Side chain by side chain: a minibinder for a PhnB-like protein

The target is a PhnB-like domain-containing protein, and the sequence used here may cover just one domain of it. The site is a surface of beta strands bordered by loops, with a mix of hydrophobic and small polar side chains.

Target sequence: MKSNPYLSFRDNAREALDFYQSVFGGTTAINTFEDFNASEDPEEKNWVMHGQLEAPSGLVLMMADTPKSMEYSPGGSMSISLSGFLKEKGELEGYWNKLADGGQVIMPLEAPVWGGIFGMVVDRYSVTWMVSISDDNETS

Starting minibinder, 90 residues: SRSLLLKRVRRNAEAFVENFGEHFERRLKKRGKKNLKKYLKEFKKEAKKAIRNAFKKKMGTDEEEEVKKEIDEVTEIANKKGEEIVKEVQ

The binder meets the site with helix 1 and helix 2. Each step mutates the baseline, meaning the best design so far, and is judged against it. All structures and changes in binding here are computed predictions, not experimental observations.

What does F20L, a swap of ring for branched chain in helix 1, do?

Result: It is computed to be strongly unfavorable, and the starting design remains the baseline. The binder's F20 rests against the target's M107, W114 and F118. The leucine variant cannot be placed reliably, so its contacts are unknown, but hydrophobicity alone seems insufficient here. A broad, flat ring probably suits these neighbors better.

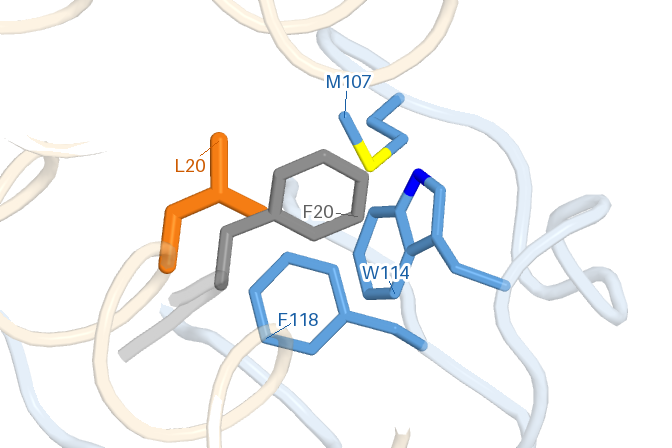
F20L beside target residues M107, W114 and F118, with the old side chain in gray, the new one in orange and the target's residues in blue. Only one of the repeated predictions is pictured each time, with dashes for its possible hydrogen bonds; the text counts only contacts that most of the models share.

How does K57V in helix 2 fare?

Result: This mutation is computed to be strongly favorable and enters the baseline. The lysine lies against the target's Q104 and I106; valine keeps both and adds V122. A compact, uncharged side chain likely fits the hydrophobic surface of I106 and V122 better than a long, charged one.

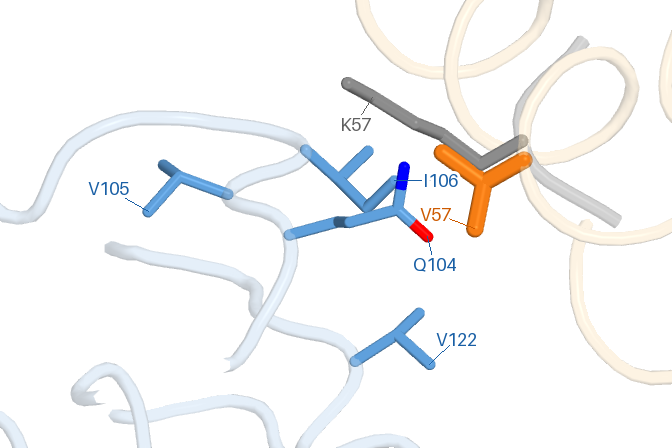
K57V with target residues Q104, I106 and V122.

What about A54L, one turn back along helix 2?

Result: The change is computed to be favorable and is carried forward. Alanine only grazes the target's I106, whereas leucine settles against it and reaches M120. The extra carbons plausibly fill space between the helix and these nonpolar strand residues.

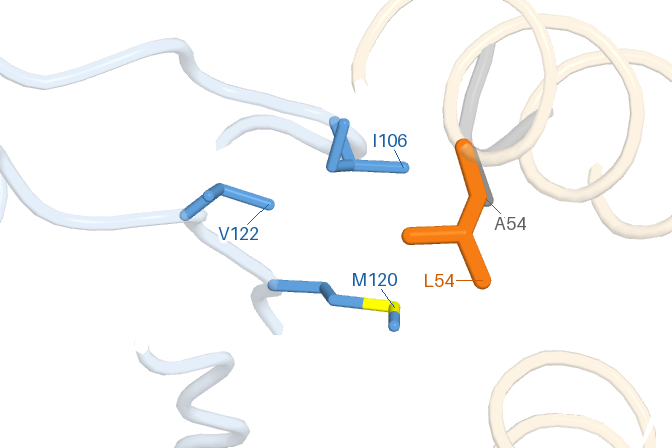
A54L with target residues I106, M120 and V122.

Does L28I, which moves a branch point in helix 1, matter?

Result: The computed effect is neutral, so L28 stays. Leucine contacts the target's W114, while isoleucine hardly reaches it. Elsewhere, the binder's R8 gains contact with the target's S73. Close contact from position 28 appears dispensable.

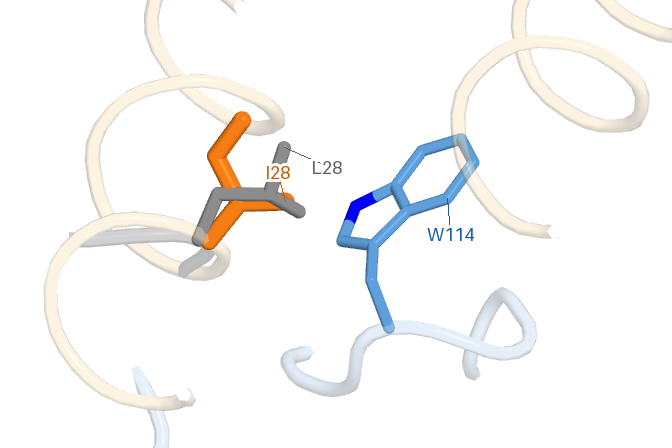
L28I beside target residue W114.

What happens when F16E and R27K are made together in helix 1?

Result: The pair is computed to be strongly unfavorable and is dropped. The binder's F16 covers the target's M107, F118, M120 and M130. Glutamate retains only M120 and forms a hydrogen bond to S79, and the binder's N19 and H23 also lose some contact. K27 preserves the arginine's contacts with the target's W114 and G115 and its salt bridge to D135. Putting a charge on a hydrophobic patch is the likelier cause, though neither mutation is tested alone.

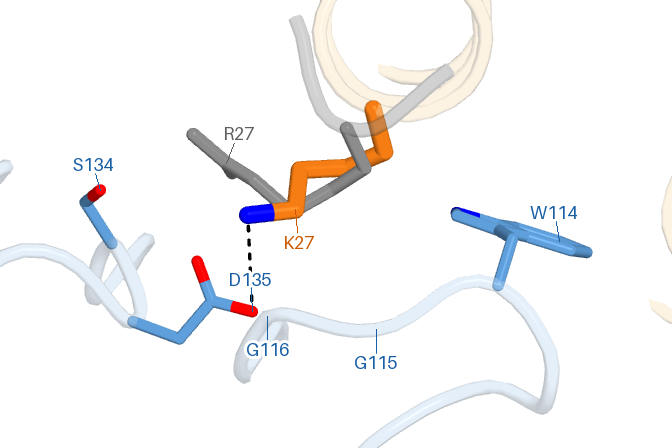
R27K with target residues W114, G115 and D135.

How does the design respond to F24Q in helix 1?

Result: Glutamine is computed to be strongly unfavorable, leaving the baseline as it is. The phenylalanine leans on the target's W114. Glutamine instead touches P112 and hydrogen-bonds to the G115 backbone. The binder's F20 also loses the target's W114, and its F16 loses M130, suggesting that F24 helps seat the neighboring rings in a way a new hydrogen bond cannot replace.

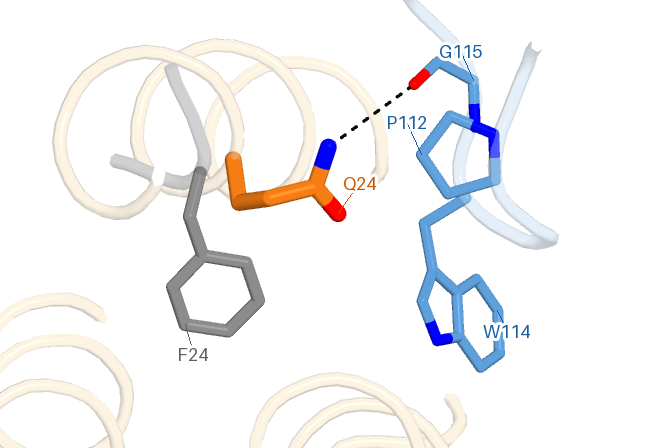
F24Q with target residues P112, W114 and G115.

What comes of K58R, an exchange of positive side chains in helix 2?

Result: It is computed to make little difference, and lysine is retained. K58 already touches the target's V122 and hydrogen-bonds to T128 and the S126 backbone. Arginine does the same and also bonds to the backbone of the target's G75. That added bond may do little more than replace one to water.

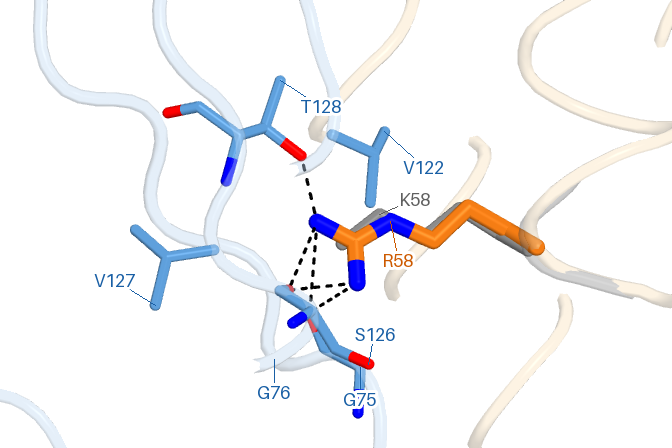
K58R with target residues G75, V122, S126 and T128.

What if R8N and R27S replace two arginines in helix 1?

Result: Together they are computed to be favorable, and both join the baseline. N8 keeps the arginine's contacts with the target's G76 and S77 and adds a hydrogen bond to S73. S27 still touches the target's W114 but gives up G115 and the D135 salt bridge. Meanwhile, the binder's L4 meets S73 and its K30 bonds to the D135 backbone. Shorter side chains may let the helix settle against the loops, but the credit cannot be assigned to either mutation.

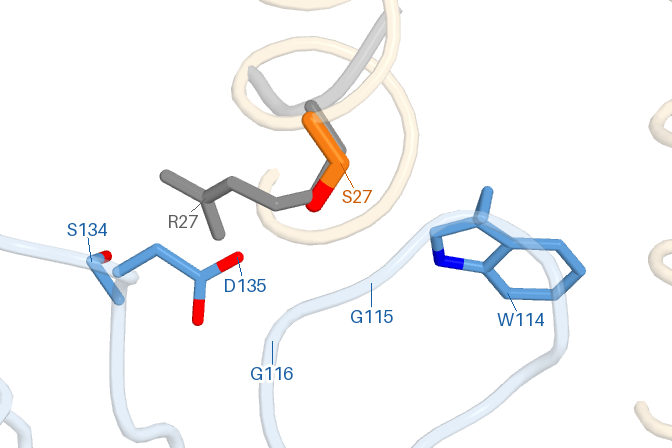
R27S with target residues W114, G115 and D135.

How does A50F in helix 2 compare?

Result: The ring is computed to be unfavorable, so alanine stays. A50 only brushes the target's I106 and M107, while phenylalanine presses against both and reaches P108. The added contacts do not explain the loss; perhaps the ring is too bulky for the available gap.

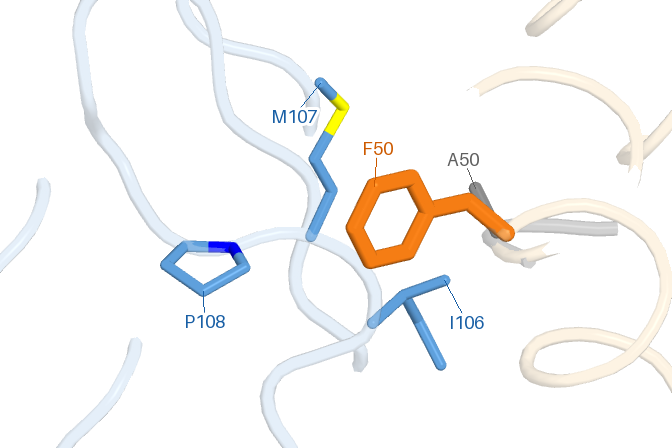
A50F with target residues I106, M107 and P108.

What is the effect of V57T, which puts a hydroxyl into helix 2?

Result: This step is computed to be neutral, and valine remains. Both side chains contact the target's Q104, I106 and V122. Since threonine has nearly the shape of valine, a compact, branched form may count for more here than being entirely nonpolar.

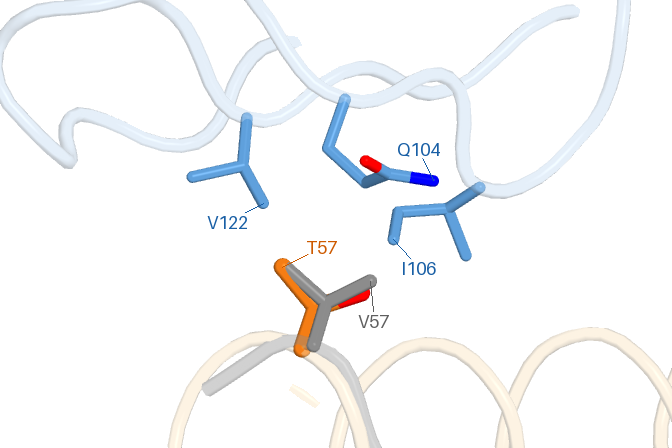
V57T with target residues Q104, I106 and V122.

Does L5I, near the beginning of helix 1, change anything?

Result: The variant is computed to be level with the baseline and is not kept. Leucine skims the target's S73 and P74, and isoleucine skims only S73, so probably little is at stake. A new hydrogen bond from the binder's N53 to the backbone of the target's V105 brings no evident benefit.

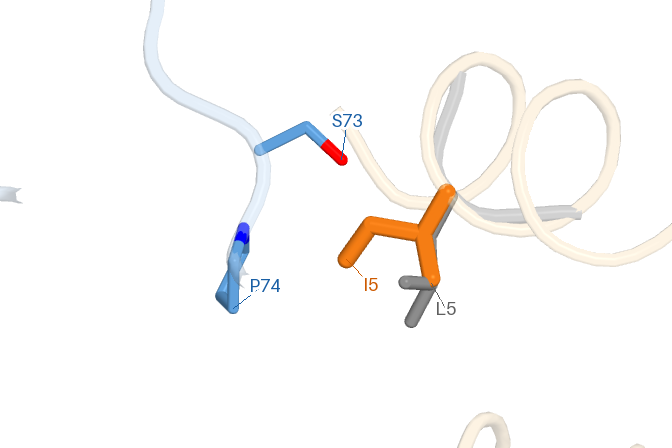
L5I with target residues S73 and P74.

What follows from K58L, which removes a charge from helix 2?

Result: No real change is computed, and K58 stays. Leucine keeps the target's V122 and adds G76, but loses the hydrogen bonds to S126 and T128. Loop contacts at the beginning of the binder's helix 1 also shuffle. With lysine, arginine and leucine faring alike, polar bonds from position 58 look optional.

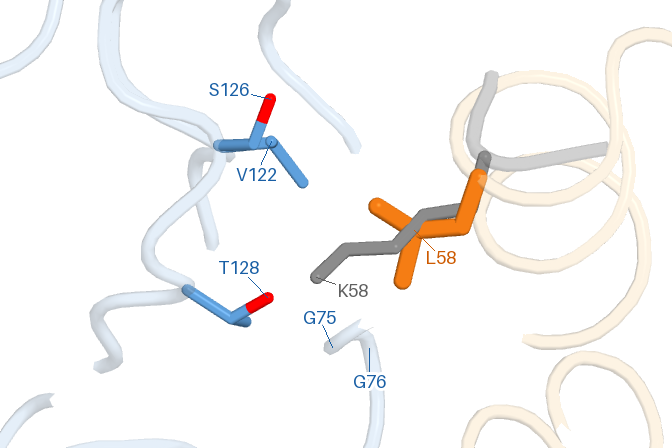
K58L with target residues G76, V122, S126 and T128.

How does a negative charge in helix 1, N12E, perform?

Result: It is computed to be neutral and is set aside. In the baseline, the binder's N12 sits loosely beside the target's G76 to S79 loop, M120 and T128. Glutamate makes a hydrogen bond to T128, a gain perhaps offset by the cost of stripping water from its charge.

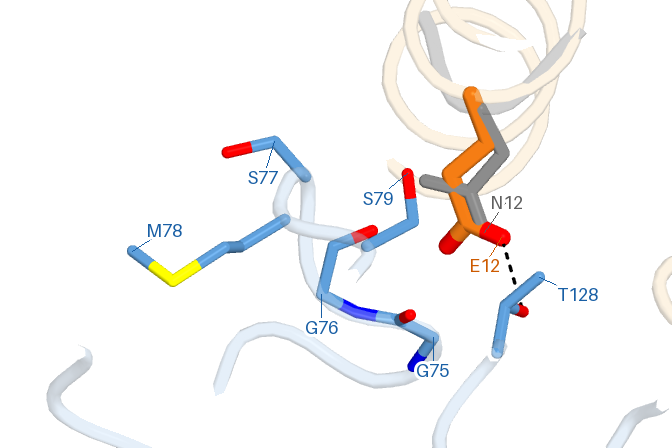
N12E with target residues G76, S77, S79 and T128.

And the opposite charge, N12K?

Result: Lysine, too, is computed to have little effect, so asparagine remains. It replaces the asparagine's light touches with a hydrogen bond to the target's G76 backbone and contacts with S77 and T128, while the binder's K58 loses its bond to T128. Position 12 seems indifferent to charge.

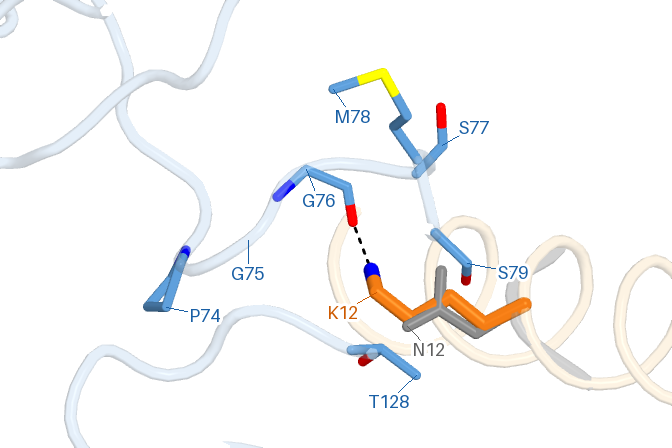
N12K with target residues G76, S77 and T128.

What does a small polar residue, L5S, do in helix 1?

Result: The computed outcome is essentially unchanged, and L5 is retained. Serine turns the leucine's glancing contact with the target's S73 into a hydrogen bond, while the binder's K30 loses its bond to the target's D135 backbone. As with isoleucine, the outcome suggests a tolerant edge position.

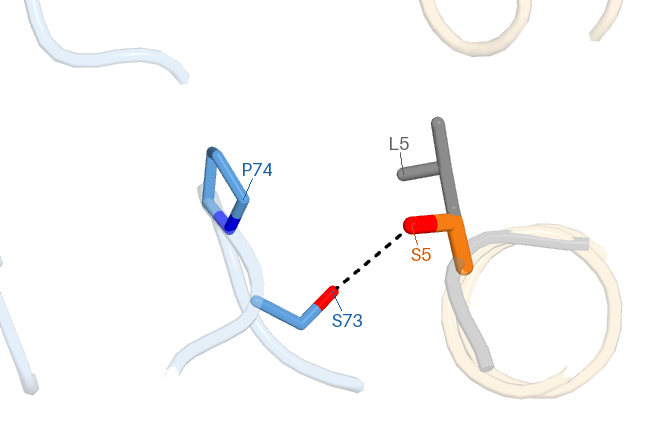
L5S with target residues S73 and P74.

What happens when K30R and R31K swap neighbors in helix 1?

Result: The pair is computed to be neutral and is not adopted. Position 30 trades its hydrogen bond to the target's D135 backbone for a salt bridge with D136. Position 31 stays against the target's W114 but loses its bond to that backbone. These effects may cancel, or both may be small.

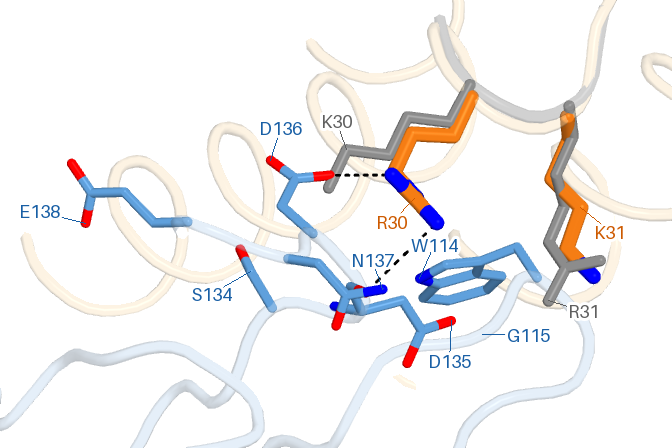
K30R and R31K with target residues W114, D135 and D136.

The best design overall carries R8N, R27S, A54L and K57V. Relative to the start, this combination is computed to be strongly favorable, and its interface is predicted with confidence.

Final sequence: SRSLLLKNVRRNAEAFVENFGEHFERSLKKRGKKNLKKYLKEFKKEAKKAIRNLFKVKMGTDEEEEVKKEIDEVTEIANKKGEEIVKEVQ

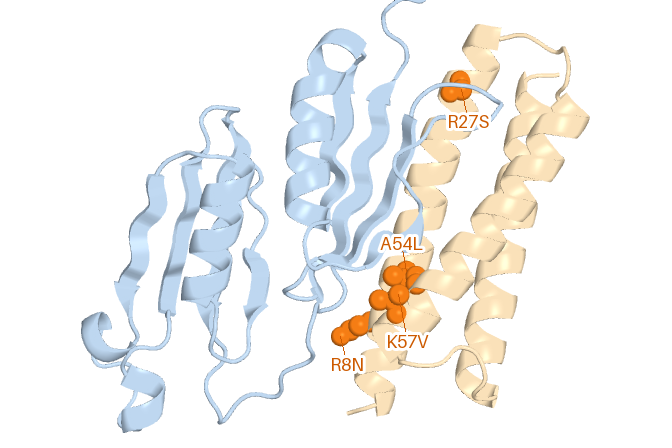
The whole final complex, with the target in pale blue, the binder in pale orange and the side chains that differ from the start as orange spheres.

Against this target, the predictions favor an aromatic face on helix 1. The binder's F16, F20 and F24 together cover the target's M107, W114, F118 and M120. The case for keeping the rings is direct at positions 20 and 24, and rests on a paired mutation at 16. On helix 2, the predictions favor side chains sized to the surface around the target's I106, M120 and V122: a small alanine at 50, a larger leucine at 54, and a compact valine or threonine at 57.

Near the loops, asparagine at binder position 8 and serine at 27 are favored as a pair over arginines. Positions 5, 12, 28, 30, 31 and 58 tolerate the alternatives tried, and new polar bonds there bring no clear gain in predicted binding. The choices to avoid are replacing the central phenylalanines, even in return for a hydrogen bond, putting a bulky ring at 50, and leaving a long, charged lysine at 57.